Designing a minibinder against an HNH endonuclease family protein

The target was an HNH endonuclease family protein from Actinomycetes, or possibly one domain of it.

Target sequence: MDSDGNPIDVGRTTRLIPRKLRRALAARDCGCAFPGCGRPAAWTEGHHIIHWSNGGPTNLSNLVLLCRFHHTTIHRGDWTVHISKDDGHPWFTPPAWIDPQRKPLPAHNRRNQLPFAA

The starting design was a minibinder of 74 residues: NNFSMKEIANRLRKYVKLFFPKAIKGEYSEQTVFDEAMDMVEADGATYSDKEEKELMEVHKAEYDKLMEEYRNQ

Predicted structure:
Amino acid sequence: MDSDGNPIDVGRTTRLIPRKLRRALAARDCGCAFPGCGRPAAWTEGHHIIHWSNGGPTNLSNLVLLCRFHHTTIHRGDWTVHISKDDGHPWFTPPAWIDPQRKPLPAHNRRNQLPFAA
Amino acid sequence: NNFSMKEIANRLRKYVKLFFPKAIKGEYSEQTVFDEAMDMVEADGATYSDKEEKELMEVHKAEYDKLMEEYRNQ
Repeated sequence: MDSDGNPIDVGRTTRLIPRKLRRALAARDCGCAFPGCGRPAAWTEGHHIIHWSNGGPTNLSNLVLLCRFHHTTIHRGDWTVHISKDDGHPWFTPPAWIDPQRKPLPAHNRRNQLPFAA
Repeated sequence: NNFSMKEIANRLRKYVKLFFPKAIKGEYSEQTVFDEAMDMVEADGATYSDKEEKELMEVHKAEYDKLMEEYRNQ
């Protein structure tokens, strides 16, 4: 944390996630969360939904597991992702050139019905 | 826990080296190498605080980068 109490690890230190948080992410996401992917959790890394430079914390509400391919897809593309307050799982919104209605799609491995809350 | 942080870090480096080939094969992310190596450290009987875990994450990053550089220079 910097002297102002802001999280500063997004984009600088997102390489590793603490073990307890990683376990919670794996239990929620079960692997790469991108719709249709399903690569195992062992192949995934944590993706910050909101970068730390924009105030993004390192917690369940701001992280999603993605394989390297889909991590790049999110970073490069017009896809967005959010953690739904209704079910606690990631949802992915395609760009308009893929889906003009931009209908959010649920994560590939949405298996837990319990909310994932801190 | 009868392990100093120096001993924990030494064991972590050993286990990172053990699992590193799976990262090269694309079977493990860097995160998974860390998690598997730390599982081994815990199985050896070590315990550590959250602050100590942050220190061990930096030890891991340094060792992983060293191994990756050695791999790229072959």

The site centred on a target loop carrying R15, L16, I17 and P18, followed by a helix rich in basic residues: R19, K20, R22 and R23. The target's A42, E45 and R68 lent further surface. Every structure and binding outcome here came from prediction, and none from a laboratory measurement. Each trial mutated the best design so far, called the reference, and was compared with it.

Trial 1. One would have expected the D35S variant to bind more weakly than the reference, at this point the starting design. D35, in the binder's second helix, had formed salt bridges with the target's R19 and R22, plus a backbone hydrogen bond to R19. With serine, no reliable pose emerged. A short, neutral side chain presumably could not replace a carboxylate held between two arginines.

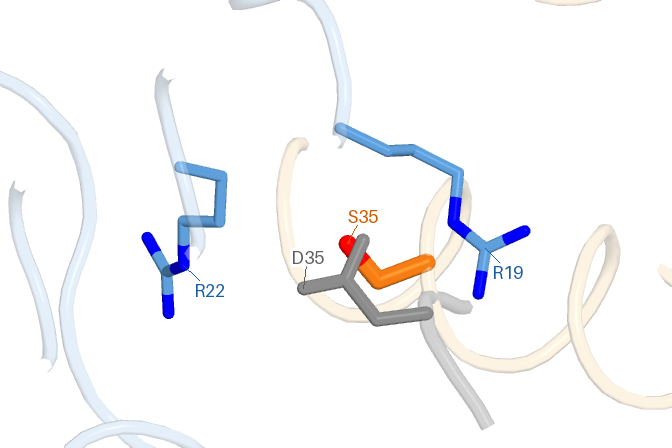
D35S beside the target's R19 and R22, with the old side chain gray, the new one orange and target residues blue. The close-ups each come from a single predicted structure, whose polar contacts are dashed; some don't hold up in repeat predictions, and the text doesn't count them.

Trial 2. When M57R was assessed, the variant was predicted to bind far less strongly than the reference. M57, in the binder's third helix, had rested on the target's L16 and P18. The arginine variant could not be placed with confidence, perhaps because it brought a positive charge onto a nonpolar patch in already basic surroundings.

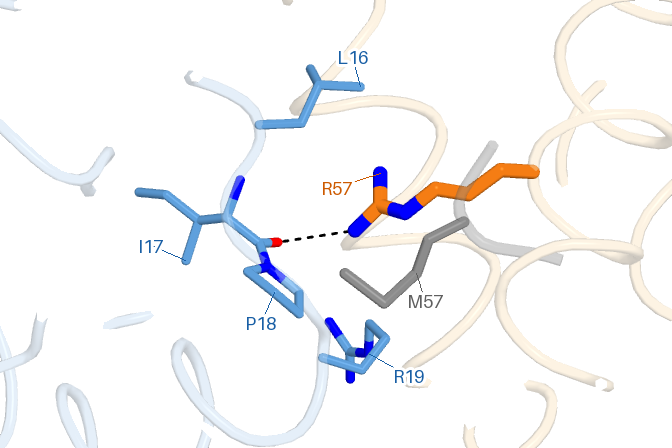
M57R with target residues L16, I17, P18 and R19.

Trial 3. F34Y/K61V was likely a better binder and became the reference. Both positions kept their target partners: L16 and R19 for position 34 in the second helix, R15 and L16 for position 61 in the third. The binder's S29 gained a hydrogen bond to the target's E45, while its loop residues 27 to 29 gave up contacts with A42 and W43. Removing a lysine beside R15 may have eased repulsion, but the two mutations were never separated.

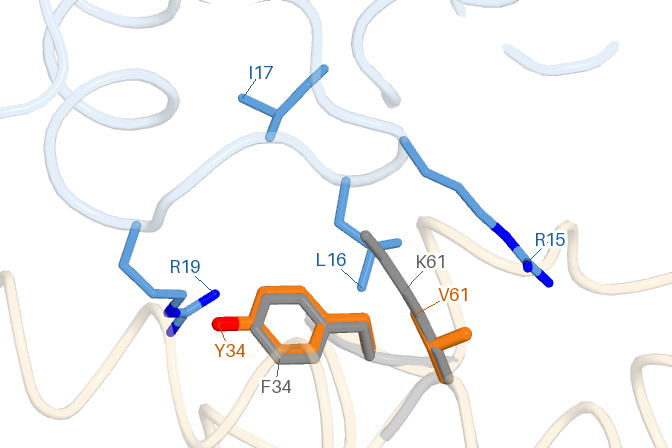
F34Y/K61V near the target's R15, L16, I17 and R19, with the old binder laid onto the new pose.

Trial 4. The Y34R/Y48H mutations severely compromised predicted affinity. The binder's Y34 had lain against the target's L16 and R19, whereas Y48, in a loop, had only grazed R19. No dependable pose remained. Trading an aromatic ring for a positive charge beside R19 was a plausible cause, although the histidine could have contributed.

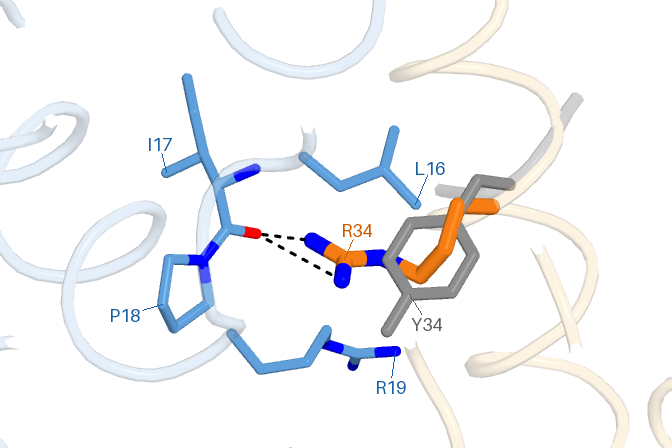
Y34R with target residues L16, I17, P18 and R19.

Trial 5. The thing to know about E42Y was that it greatly weakened the modelled interaction. E42, in the binder's second helix, had made a salt bridge with the target's R19, and the tyrosine variant found no convincing pose. This suggested that R19 needed a countercharge here, which an aromatic ring could not supply.

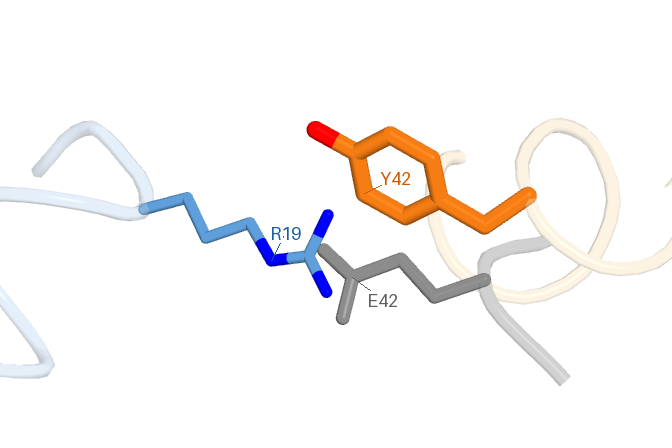
E42Y beside the target's R19.

Trial 6. For E27V/Y48R, computed affinity went down. In a binder loop, E27 had made a backbone hydrogen bond to the target's R68, which valine only brushed. The new R48 leaned on the target's R19, but brought its positive charge close to both R19 and R23. Elsewhere, the binder's Y34 left R19 and its M57 picked up T14. Repulsion, the lost hydrogen bond or both could have been responsible.

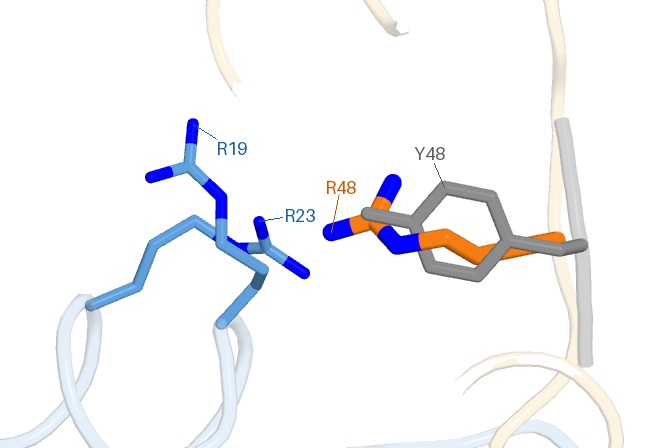
Y48R near the target's R19 and R23, with the old binder laid onto the new pose.

Trial 7. One would have expected E36K/A46V to bind more tightly, and it became the reference. Neither binder position had made a lasting contact before. Now K36, in the second helix, hydrogen-bonded to the backbone of the target's A42, while V46, in a loop, still had no steady partner. The gain came despite the binder's Y34 leaving L16 and its D65 losing a salt bridge with R15. Lysine's long reach and donor group offered a likely explanation, though neither mutation was tested alone.

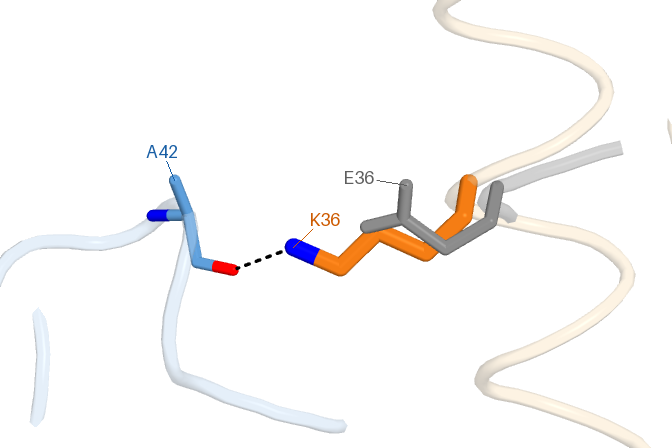
E36K beside the target's A42.

Trial 8. The D35N variant was predicted to bind less strongly than the reference. Asparagine preserved the backbone hydrogen bond to the target's R19 but lost the salt bridges with R19 and R22. The binder's Q31 also came away from E45, and its K36 from A42. Since asparagine is nearly the shape of aspartate, the result pointed to a need for the charge.

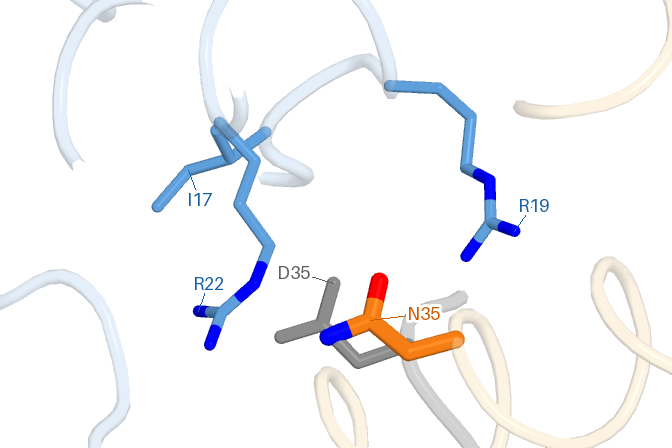
D35N with target residues I17, R19 and R22.

Trial 9. Y48P/E53R was likely a far poorer binder. E53, in the third helix, had nestled against the target's P18 and R19 and hydrogen-bonded to the R19 backbone. Arginine lost all this and set like charges side by side, while proline gave up the faint contacts of Y48 with R19 and R23. Binder contacts regained at R15 and L16 came with losses at Q31 and D35. The charge reversal seemed the likelier cause, but proline may also have strained its loop.

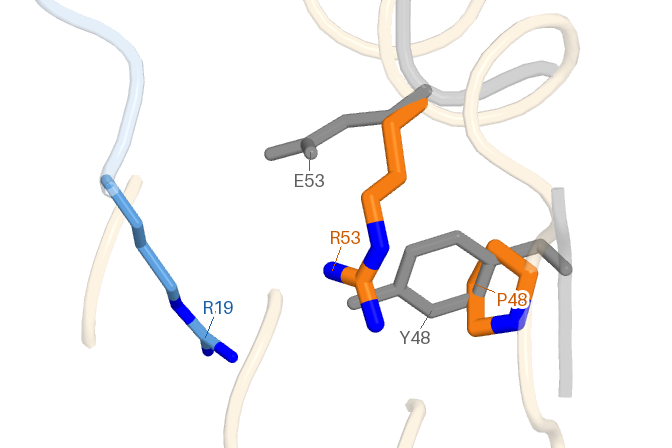
Y48P/E53R near the target's R19, with the old binder laid onto the new pose.

Trial 10. The G26P mutation largely spared predicted affinity, and the reference stayed. G26, in a binder loop, had made a backbone hydrogen bond to the target's R68, whereas proline made only glancing contact. That bond was apparently dispensable, at least with a rigid residue in this place.

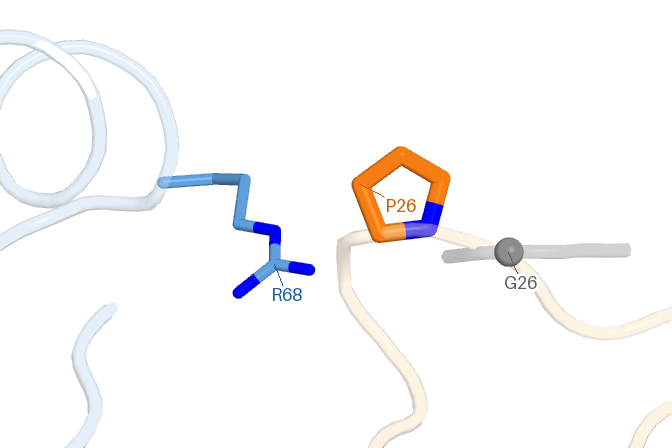
G26P near the target's R68, with the old binder laid onto the new pose.

Trial 11. Y48Q left the modelled interaction about as it was, and was not carried forward. The tyrosine had skimmed the target's R19 and R23; glutamine skimmed only R19, and the binder's Y34 returned to L16. This loop position evidently did not need an aromatic ring.

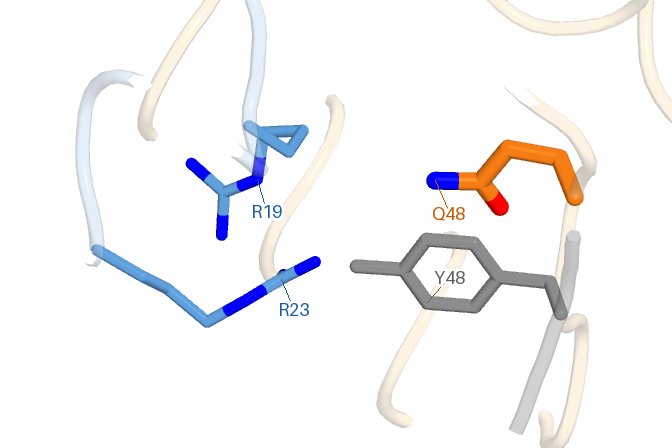
Y48Q with target residues R19 and R23.

Trial 12. For E30K, computed affinity went up, and the variant became the reference. E30, in the binder's second helix, had formed a salt bridge with the target's R15, while lysine made no persistent contact. The contacts did not explain the gain, but they cautioned against treating every salt bridge as an asset.

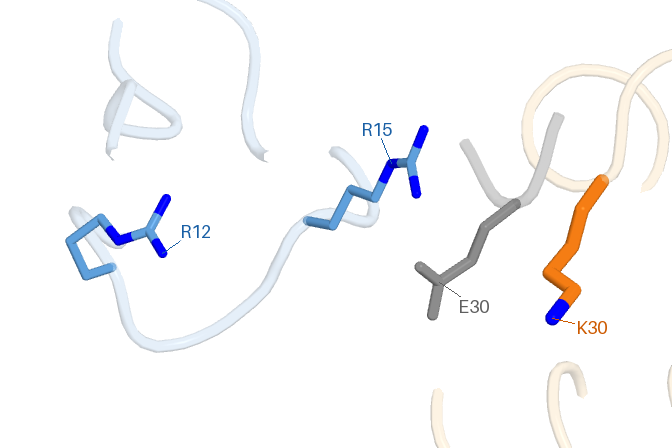
E30K with target residues R12 and R15.

Trial 13. One would have expected G26N/K36V to bind much more weakly. Binder position 26 exchanged its backbone hydrogen bond to the target's R68 for a slight touch on W43. Valine at 36, short and without a side-chain donor, lost the bond to the A42 backbone. Because G26P had shed the R68 bond harmlessly, suspicion fell on K36V, although asparagine might have disturbed the loop in its own way.

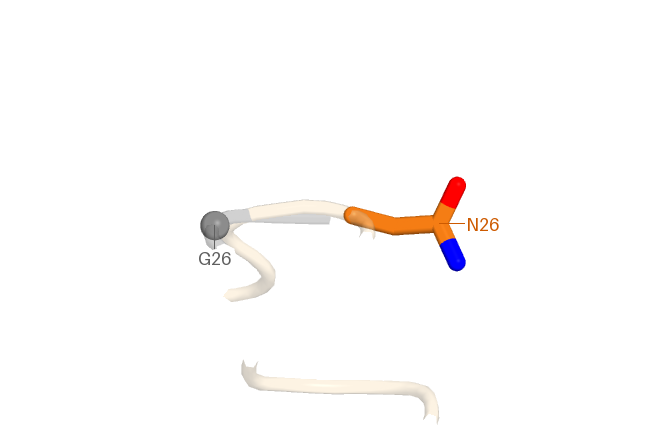
G26N, with the old binder laid onto the new pose and no target residue close enough to be drawn.

Trial 14. The D35E variant was predicted to bind far less strongly. In this reference, D35 had formed its salt bridge with the target's R22; glutamate paired with R19 instead, keeping the backbone hydrogen bond. As with D35N, the binder's Q31 lost E45 and its K36 lost A42. Taken with serine and asparagine, this implied that the position needed both the charge and the length of aspartate.

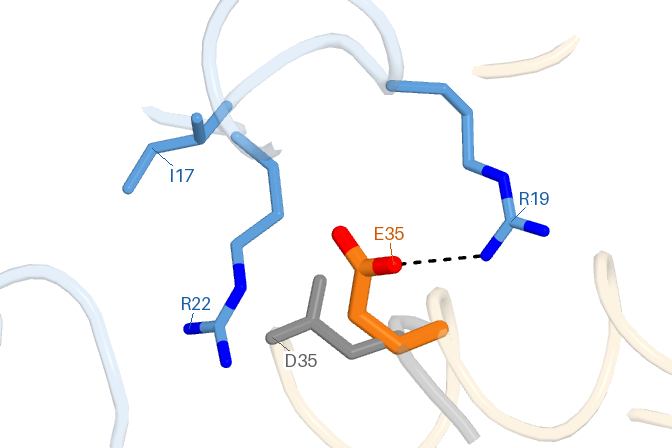
D35E with target residues I17, R19 and R22.

Trial 15. M38F/E53I was likely a much poorer binder. Phenylalanine, in the second helix, lay against the target's R19 as methionine had. Isoleucine, however, kept none of the contacts of E53 with P18 and R19. The binder's M57 also lifted off L16 and P18, and G26 lost R68. The pattern suggested that E53 helped seat the third helix, though both mutations could have cost something.

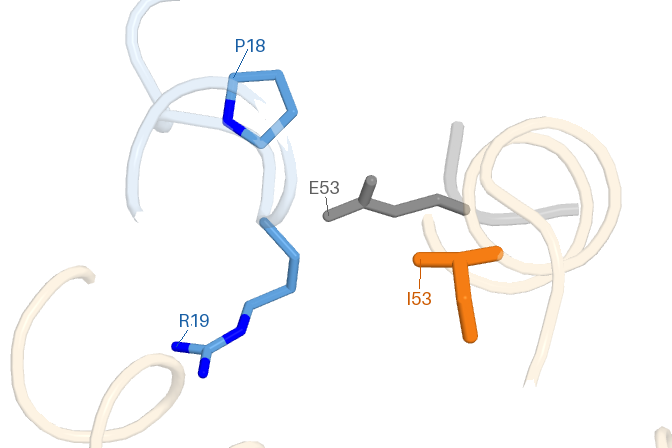
E53I with target residues P18 and R19.

Trial 16. The D39Y mutation sharply compromised predicted affinity. D39, in the binder's second helix, had made a salt bridge with the target's R19, which tyrosine scarcely reached. As at position 42, a bulky neutral ring seemed a poor substitute for an acid facing this arginine.

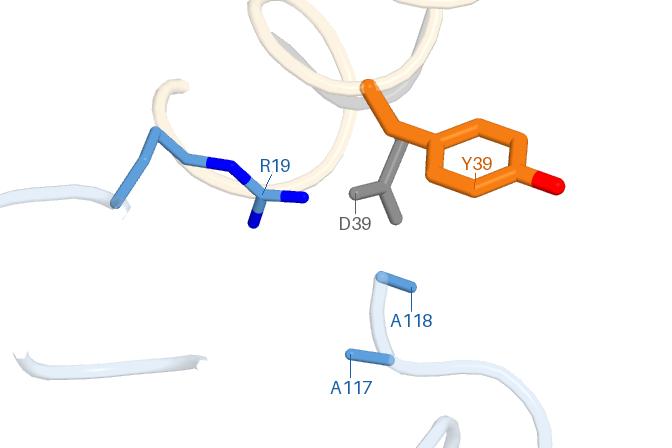
D39Y with target residues R19, A117 and A118.

Trial 17. Q31F weakened the modelled interaction. Q31, in the binder's second helix, had fitted against the target's L16, I17 and E45 and hydrogen-bonded to the I17 backbone. Phenylalanine, unable to make that bond, lay on R22 instead, and the pose shifted. The binder's S29 and T32 lost their bonds to E45, and G26 its bond to R68, while E27 and S29 resumed their original bonds to the backbone of target residues 42 to 44. Glutamine had probably helped fix the binder's position.

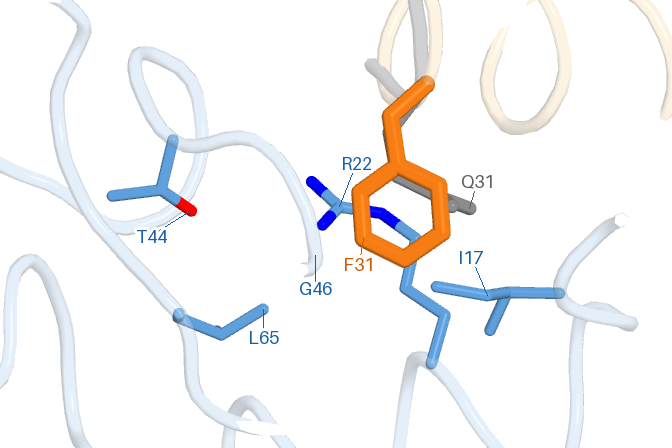
Q31F near the target's I17, R22, T44, G46 and L65, with the old binder laid onto the new pose.

Trial 18. For M38F alone, computed affinity went down. The ring still rested on the target's R19, but the binder's H60 lost contact with L16, so flexible methionine may have fitted better. The drop was smaller than with M38F/E53I, suggesting that E53I had added a penalty of its own.

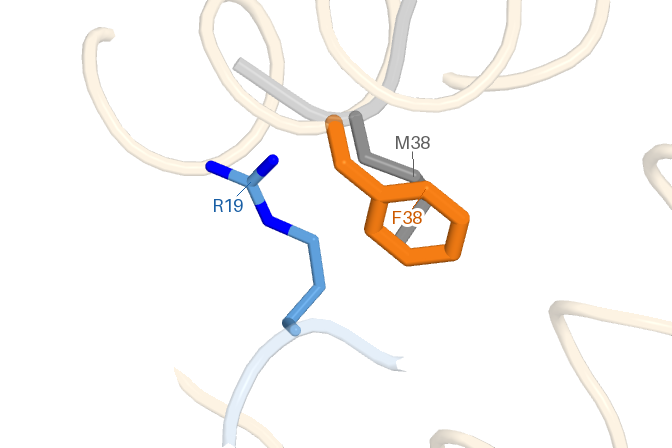
M38F beside the target's R19.

The best design was therefore the reference from trial 12, carrying E30K/F34Y/E36K/A46V/K61V. It was predicted to bind far better than the starting design, with a confidently modelled interface.

Final sequence: NNFSMKEIANRLRKYVKLFFPKAIKGEYSKQTVYDKAMDMVEADGVTYSDKEEKELMEVHVAEYDKLMEEYRNQ

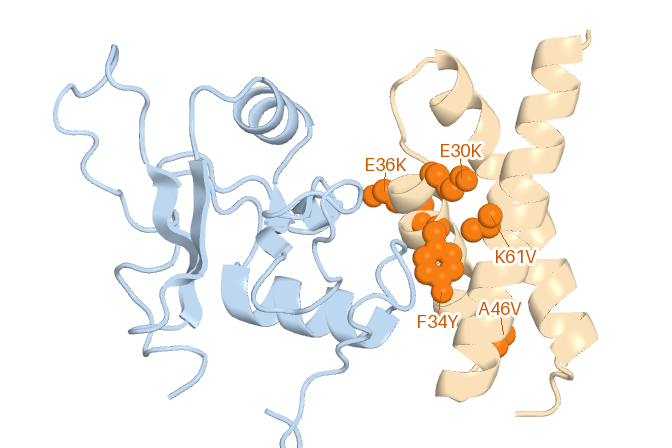
The whole final complex, with the target pale blue, the binder pale orange and the side chains that differ from the start as orange spheres.

So what did this target want? Above all, the predictions favored acids facing its basic helix: binder D35 paired with R22, D39 with R19, and E42 with R19 and R23, while E53 bonded to the R19 backbone. The binder's D50 also paired with K20, but was never varied. Around the target's L16, P18 and R19, they favored packing from an aromatic residue at binder position 34 and methionines at 38 and 57. They also favored polar side chains that reached the target's backbone: Q31 to I17 and, on less direct evidence, K36 to A42.

Binder positions 26 and 48 tolerated some change, and salt bridges to the target's R15 appeared dispensable. The predictions argued against arginines near the target's L16, P18 and R19, against aromatic rings at binder positions 31, 38, 39 and 42, and against even conservative replacements of D35.